Designing a Three-Helix Minibinder Against a C2 Domain

The surface considered here belongs to a C2 domain-containing protein from Euteleosteomorpha, and the binder covers a patch where strands meet neighboring loops. The patch mixes two kinds of chemistry. Exposed phenylalanine side chains and a few other nonpolar groups offer greasy footholds, while several aspartates and glutamates make much of the rest acidic, with one arginine near an edge. The binder is a minibinder of 63 residues built from three helices. Every structure and every gain or loss in binding described below came from computer models, not from the bench, and should be read as a prediction.

Target sequence: MASSLPLLLLSLCSLSVAQSQLKLFNLRATGLPSDIFGTTDGYVKVFCGPATLGATSIRHNEANPWWEEEFAYVKAQENDILRLEVHDSDLVFDDLLGVCQRQIKLGTHEYECFLEEGGTLHYTYTLG

Starting binder sequence: LLHLYLRYKIEKKEQRYKKLVKYFARIRKRDPDIVANDPNFELAYQRLLERMKKVEEEKRKLQ

The two are predicted to dock like this:
């Protein structure tokens, strides 16, 4: 009876380890568009699989913003699509500056993502 | 005067896109594996090319 208890606990731990959690952080961009009338008012919308995780605050008139917000998603599964949309809240022009999208993998991963309107988005996620 | 302002904004956007196309093309040439290893890069490059075509069309309409 006592020798079978460790095997049961290991089995329960195996079931718990099958669950994974996404954590997204260190959101920053460099080289966002600017002209003599102003610079991007940037923010990031975050999606994972079917879920909308939210959006960052707006960093007004910054070409190289850093966003302190972090996002978590407890239902994340390996190979879900992590989608980050970089937007400009300026009413004069198109809101979308670029999209970063990839399948998530277990572990910690850091990426730089080229934006079609200019600049890059840098982000880090963990899945596990 | 509105016409002149709109033409200025479109020409500035066209200039920016031309620089970005050269930048993406140089990265693509220097790192031939980037297309296979970073699908965001190729998607961004293709979207940029589409946006540049639209800007050239809009510029023509203001002529």
């Amino acid at each position: 009876m006592a020798s079978s208890l460790p095997l049961l606990l290991l089995s329960l731990c195996s079931l718990s380890v099958a669950q994974s959690q996404l954590k997204l952080f260190n959101l920053r961009a460099t080289g966002l568009p600017s002209d003599i009338f102003g610079t991007t008012d940037g923010y990031v919308k975050v999606f994972c699989g079917p879920a909308t995780l939210g959006a960052t605050s707006i960093r007004h008139n910054e070409a190289n913003p850093w966003w302190e917000e972090e996002f978590a998603y407890v239902k994340a599964q390996e190979n879900d699509i992590l989608r980050l949309e970089v937007h400009d809240s300026d009413l004069v022009f198109d809101d979308l500056l670029g999209v970063c999208q990839r399948q998530i993998k277990l572990g910690t991963h850091e990426y730089e993502c080229f934006l079609e309107e200019g600049g890059t988005l840098h982000y880090t996620y963990t899945l596990g | 005067l509105l016409h002149l302002y709109l033409r200025y904004k479109i020409e500035k956007k066209e200039q920016r896109y031309k620089k970005l196309v050269k930048y993406f093309a140089r990265i693509r040439k220097r790192d031939p594996d980037i297309v296979a290893n970073d699908p965001n890069f190729e998607l961004a490059y293709q979207r940029l090319l589409e946006r540049m075509k639209k800007v050239e069309e809009e510029k023509r309409k203001l002529q």

In the starting design, helix 1 of the binder did much of the work. Its Tyr5 and Tyr8 lay against target Phe37, with Tyr8 also touching target Ile36, and Lys9 formed a salt bridge with target Asp35. Further along, binder Arg16 and Tyr17 met target Glu117, Leu20 sat on target Glu117 and Gly118, and Tyr23, Phe24 and Ile27 gathered around target Phe114. Helix 3 added Phe41 against the same Phe114, Asn40 beside target Cys100 and Gln101, and the basic pair Arg47 and Arg51 facing target Glu116, with Arg51 reaching Glu117 too. Between the helices, binder Asp38 paired with target Arg102. This design was the first reference.

The first variant, R16Y/L20N, changed two neighbors on helix 1 and was predicted to diminish binding greatly. In the reference, Arg16 touched target Pro33, formed a salt bridge with target Glu117 and hydrogen-bonded to that residue's backbone, while Leu20 rested on target Glu117 and Gly118. With Tyr16 and Asn20, the model no longer placed the binder with confidence, so no new contacts can be trusted. Loss of the positive charge facing Glu117 is a likely contributor, but the two replacements were not separated. The starting design stayed the reference.

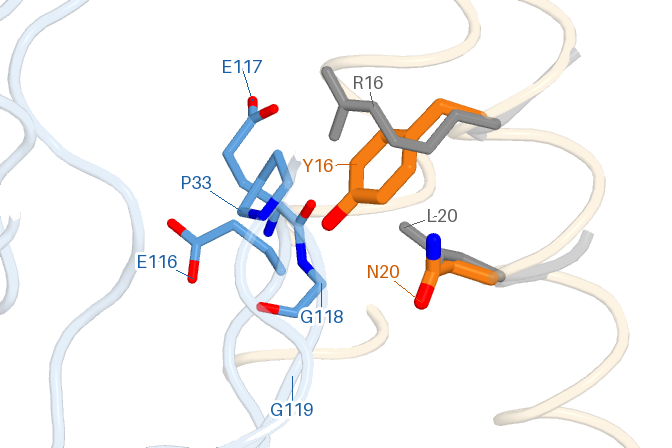
Close-up of R16Y/L20N laid onto the earlier design's pose, with the old side chains gray, the new ones orange, and target residues Pro33, Glu116, Glu117, Gly118 and Gly119 blue. The close-ups each come from a single predicted structure, whose polar contacts are dashed; a bond that most other predictions lack is treated as absent in the text.

Variant Y5L/I27M altered two nonpolar contacts far apart on helix 1, and it was predicted to diminish binding, though less severely than the first. Tyr5 had been lying on target Phe37, and Ile27 on target Phe114. The variant's pose was too uncertain to show what Leu5 and Met27 did instead. Leucine lacks the aromatic ring that tyrosine offered to Phe37, which may have mattered, but the share due to each replacement is unknown. The reference did not change.

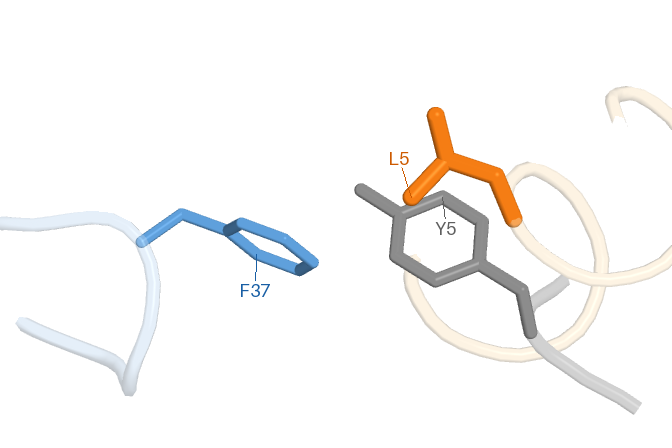
Close-up of Y5L beside target Phe37.

Variant K12E reversed a charge on helix 1 and was predicted to boost binding greatly. Lys12 had made no lasting contact with the target. Glu12 came to rest against target Asp35, an acid beside an acid, which on charge alone should be unfavorable. Nearby, binder Tyr8 gained contact with Asp35, and its side chain formed a hydrogen bond to the backbone of target Ile36. Those gains may have helped, but the contacts do not fully explain so large a change. K12E was carried forward, and the design containing it became the new reference.

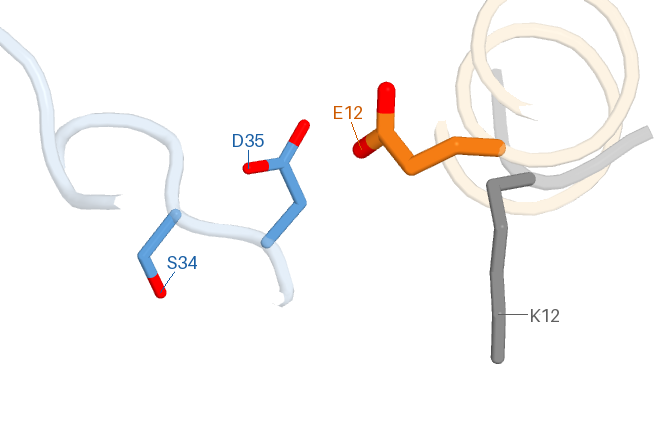
Close-up of K12E near target Ser34 and Asp35.

Variant Y8I/N37R, built on that reference, was predicted to diminish binding. Tyr8 had touched target Asp35, Ile36 and Phe37 and held its hydrogen bond to the Ile36 backbone; Ile8 kept only the contact with Phe37. On helix 2, the backbone of Asn37 had hydrogen-bonded to target Arg102, and Arg37 made no lasting contact. Binder Pro39 also lost its contact with Arg102, while Glu12 picked up one with Ile36. Isoleucine has no hydroxyl and cannot replace tyrosine's hydrogen bond, a plausible part of the loss, though N37R may have shared in it. The K12E design remained the reference.

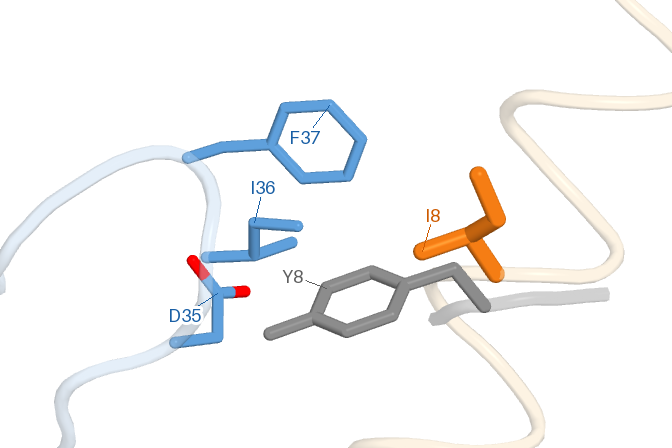
Close-up of Y8I near target Asp35, Ile36 and Phe37.

Variant R51M, a single replacement on helix 3, was predicted to diminish binding greatly. Arg51 had formed salt bridges with target Glu116 and Glu117, and its side chain had also hydrogen-bonded to the backbone of target Leu96. With Met51 the model found no dependable placement for the binder. Methionine is about as long as the side chain it replaced but carries no charge, so the likeliest reason is that nothing remained there to answer the two acids. The reference stood.

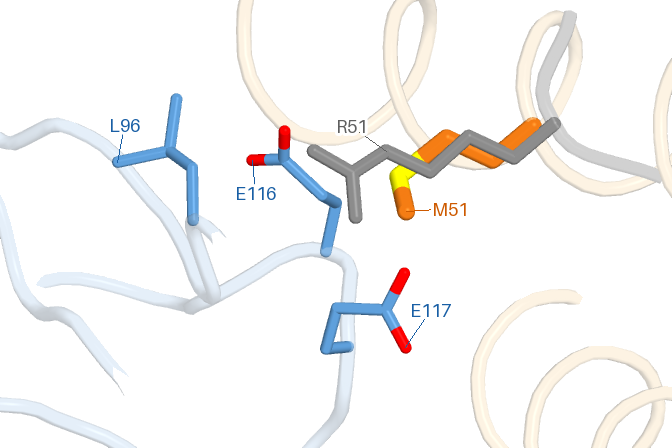
Close-up of R51M laid onto the earlier design's pose, near target Leu96, Glu116 and Glu117.

Variant L1Q/R51K returned to position 51 and also changed the first residue of the chain. It was predicted to boost binding. Lys51 preserved the salt bridges with target Glu116 and Glu117 and the hydrogen bond to the Leu96 backbone, though it no longer lay against Glu117. Position 1 touched nothing on the target either before or after. Elsewhere, binder Asn40 gained contact with target Cys113, while Asn37 and Pro39 lost their contacts with target Arg102. Lysine keeps the positive charge that methionine lacked, which may be why position 51 accepted it, but the contacts do not show why the pair did better than the reference, nor which replacement was responsible. Both were carried forward in a new reference.

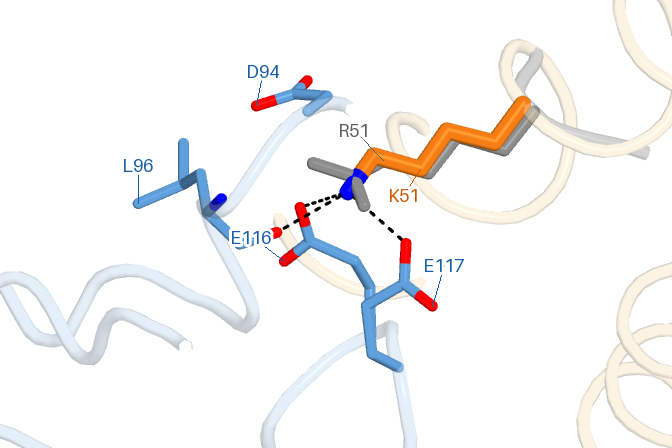
Close-up of R51K near target Asp94, Leu96, Glu116 and Glu117.

Variant L20Y/D38N was predicted to diminish binding greatly. Leu20 had been seated on target Glu117 and Gly118. Asp38, in the loop before helix 3, by now made only light contact with target Arg102, Glu112 and Phe114. The variant gave no pose firm enough to read. Tyrosine is much bulkier than leucine and may not have fitted the same space, but D38N also removed a negative charge, and the pair cannot be divided. The reference was kept.

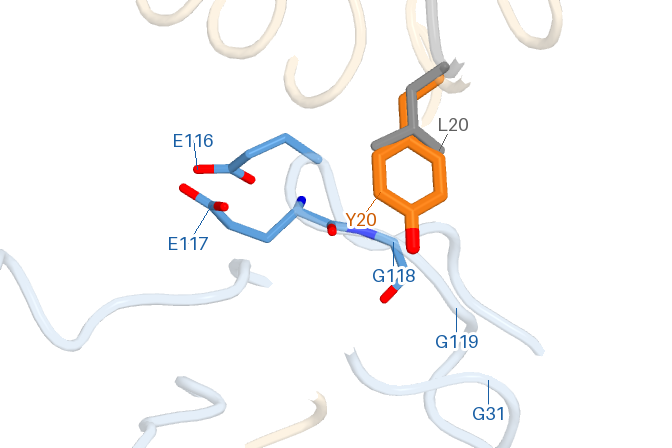
Close-up of L20Y laid onto the earlier design's pose, near target Gly31, Glu116, Glu117, Gly118 and Gly119.

Variant P39V, at the start of helix 3, was predicted to leave binding about the same. Pro39 had no lasting contact with the target in this reference, and Val39 only grazed target Gln101. A small nonpolar side chain gave way to another with little at stake in the interface, which fits the flat result. The replacement was not carried forward.

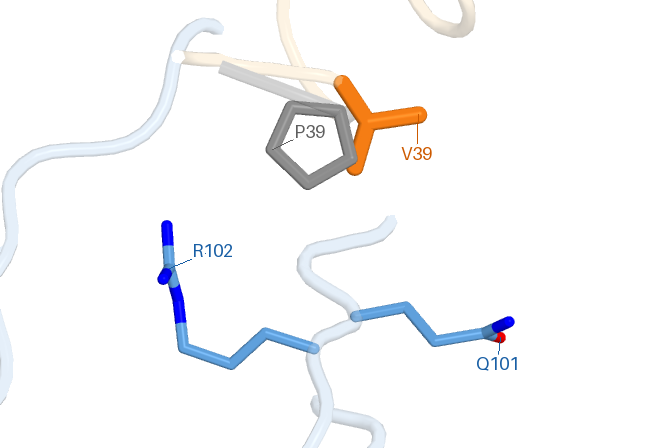
Close-up of P39V near target Gln101 and Arg102.

Variant Y8I/N40D combined the earlier change at position 8 with a new one on helix 3, and it was predicted to make no real difference to binding. Ile8 again kept its contact with target Phe37 but lost those with Asp35 and Ile36, along with the hydrogen bond to the Ile36 backbone. Asp40 held on to target Cys100 and Cys113, added contact with Gln101, and formed a side-chain hydrogen bond to the Gln101 backbone. The new contacts at position 40 may have offset the losses at position 8, though neither replacement was tried alone. The reference stayed in place.

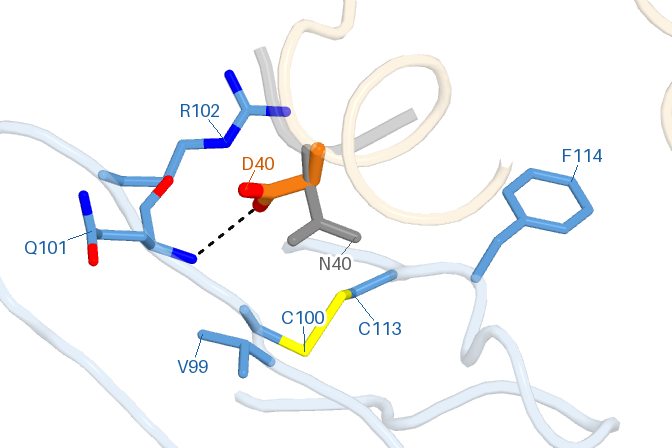
Close-up of N40D near target Val99, Cys100, Gln101, Arg102, Cys113 and Phe114.

Variant I34R/N37R placed two arginines on helix 2 and was predicted to leave binding much as it was. Ile34 had only brushed target Phe114, whereas Arg34 lay against that ring and formed a salt bridge with target Glu112. The backbone of residue 37 hydrogen-bonded to target Arg102, and binder Pro39 touched Arg102 as well. More contacts did not bring a better prediction, perhaps because charged groups must give up water to pair, which can cancel much of the gain. Neither arginine was carried forward.

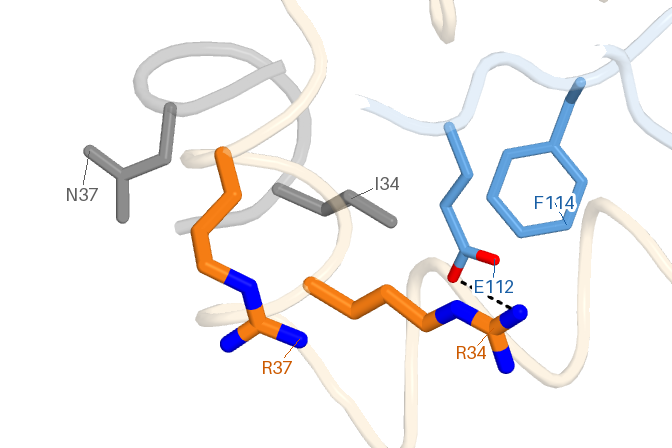
Close-up of I34R/N37R, with the old binder laid onto the new pose, near target Glu112 and Phe114.

Variant Y17A cut a helix 1 side chain down to a methyl group, and it was predicted to diminish binding greatly. Tyr17 had both lain against target Glu117 and hydrogen-bonded to it. With Ala17 the model could not settle on a credible complex. Alanine has neither the ring nor the hydroxyl, so it could supply neither contact, which is the probable reason for the drop. The reference was retained.

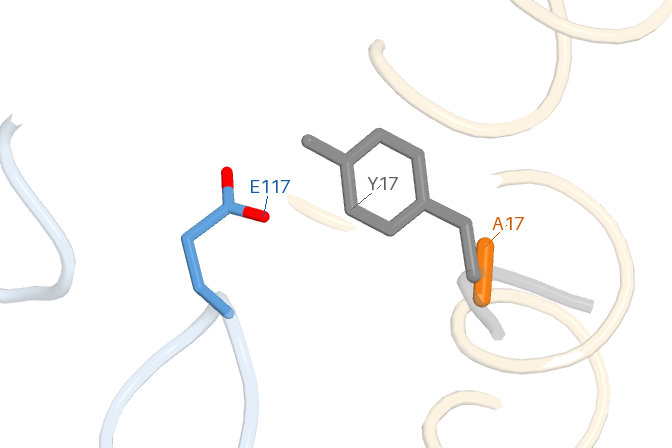
Close-up of Y17A near target Glu117.

Variant I34R tested one of the helix 2 arginines by itself and was predicted to have next to no effect on binding. Arg34 again made its salt bridge with target Glu112 and lay on target Phe114. The backbone hydrogen bond from residue 37 to target Arg102 appeared here too, this time with the original asparagine, as did the contact between Pro39 and Arg102. These contacts therefore did not need N37R, and they still brought no predicted gain. The reference was unchanged.

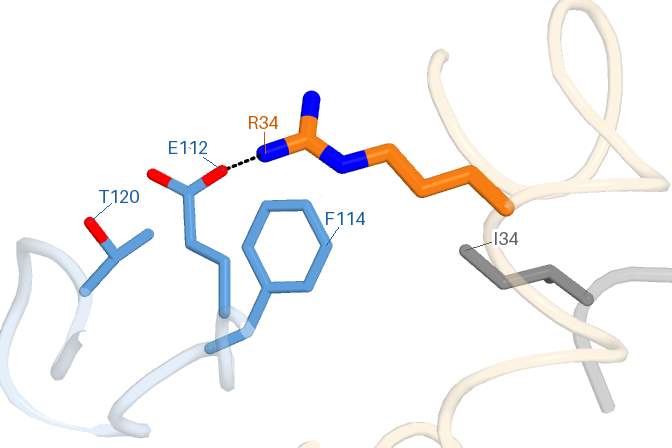
Close-up of I34R, with the old binder laid onto the new pose, near target Glu112, Phe114 and Thr120.

Variant N37R tested the other arginine alone, and predicted binding again stayed about level. Neither Asn37 nor Arg37 made a lasting contact with the target, which agrees with the small effect. Asparagine stayed in the reference.

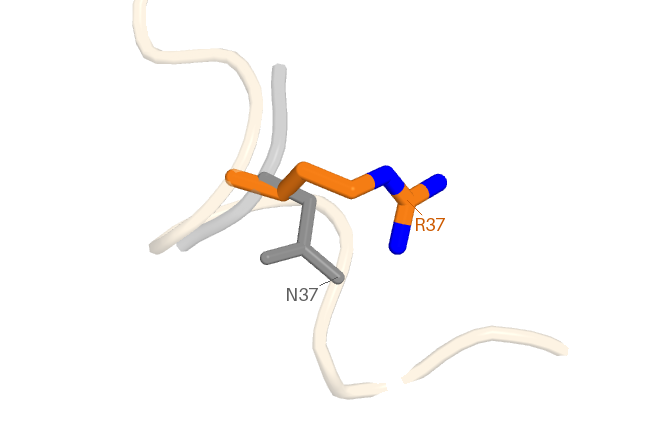
Close-up of N37R, with no target residue close enough to be drawn.

Variant E56I exchanged an acid for a nonpolar residue on helix 3 and was predicted to leave binding essentially unchanged. The side chain met no part of the target before or after, so neither its charge nor its greasiness had a partner there. Glu56 was kept.

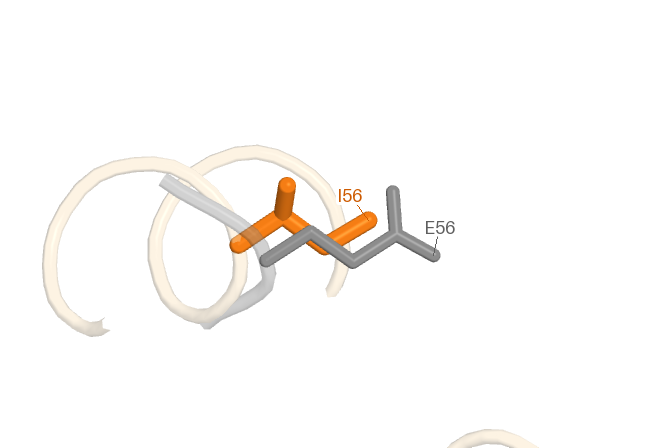
Close-up of E56I, with no target residue close enough to be drawn.

Variant L6I/N37R was likewise predicted to hold binding about where it was. Leu6 on helix 1 had no lasting contact, and Ile6 only skimmed target Phe93; Arg37 lightly touched target Arg102. Leucine and isoleucine are similar in size and polarity, so a small effect is unsurprising. The reference remained as before.

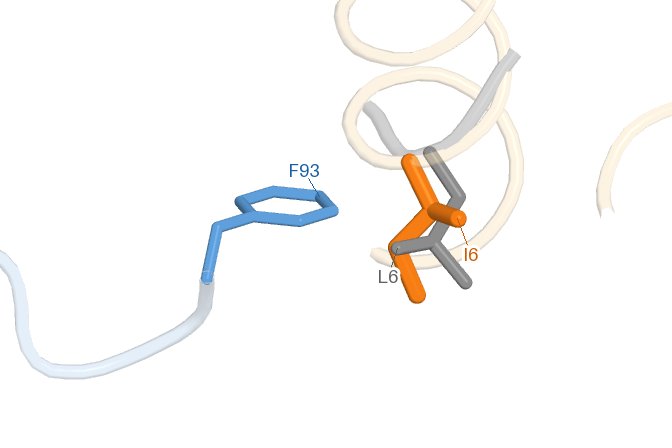
Close-up of L6I near target Phe93.

Variant L48H changed a leucine on helix 3 and was predicted to diminish binding greatly. Leu48 had made only slight contact with target Glu116, and the model gave no reliable pose for His48. So faint a contact does not explain so large a loss. The more polar histidine may have disturbed packing within the binder itself, but the contacts cannot confirm this. Leu48 stayed.

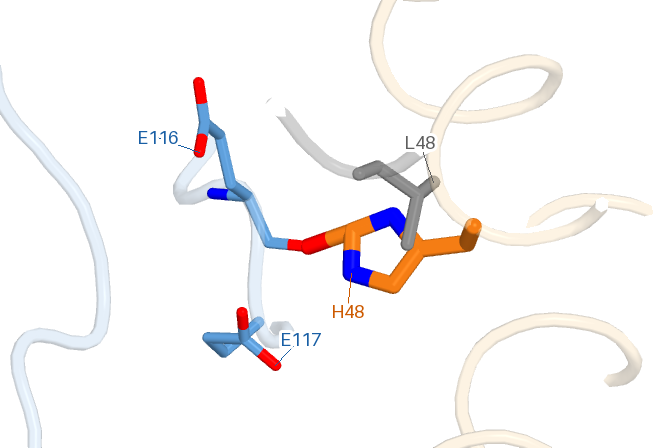
Close-up of L48H near target Glu116 and Glu117.

The best design overall was therefore the reference reached with L1Q/R51K, which differs from the start by K12E, L1Q and R51K. It was predicted to bind far better than the starting design, with a confidently modeled interface.

Final binder sequence: QLHLYLRYKIEEKEQRYKKLVKYFARIRKRDPDIVANDPNFELAYQRLLEKMKKVEEEKRKLQ

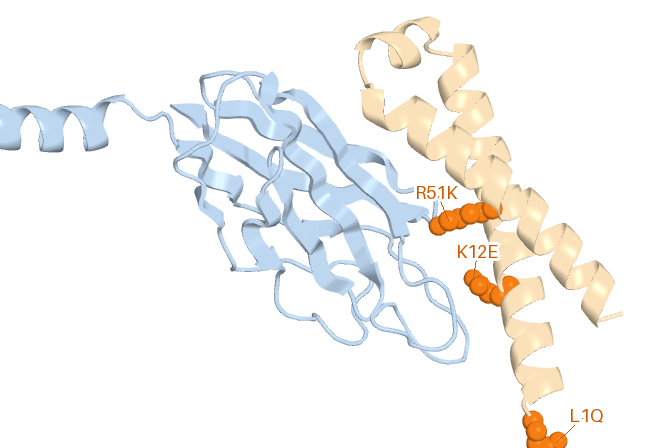
The whole final complex, with the target pale blue, the binder pale orange, and the side chains that differ from the start shown as orange spheres.

Taken together, the predictions favor a binder that meets this target's acids with positive charge and its phenylalanines with nonpolar or aromatic side chains. The clearest evidence concerns target Glu116 and Glu117. Position 51 of the binder needs a basic residue: arginine and lysine both served, while uncharged methionine did not. Position 17 favors tyrosine, since alanine alone was enough to undo the predicted complex. Arg16 and Leu20 also look worth keeping, but with more doubt, because every replacement there came with a companion.

Around target Phe114, the final design gathers Tyr23, Phe24, Ile27 and Phe41. Only Ile27 was varied, together with Tyr5, so the value of this cluster rests mainly on its modeled contacts. The same caution applies to Lys9 and Arg47, which pair with target Asp35 and Glu116 but were never changed.

Near target Asp35, glutamate at position 12 was strongly favored over lysine, even though simple charge reasoning points the other way. It is best taken as a result for this position, not as a general rule for acidic surfaces. Tyrosine at position 8 makes more contacts than isoleucine, yet isoleucine fared worse in one pair and about the same in another, so its importance remains open.

Some positions appear forgiving. Replacements at 34, 37, 39 and 56 made little predicted difference alone, and the salt bridge gained by Arg34 shows that an added contact need not bring an added benefit. What the predictions advise against is removing the charge at 51, stripping the ring from 17, or putting histidine at 48, where leucine seems to matter for reasons its contacts with the target do not reveal.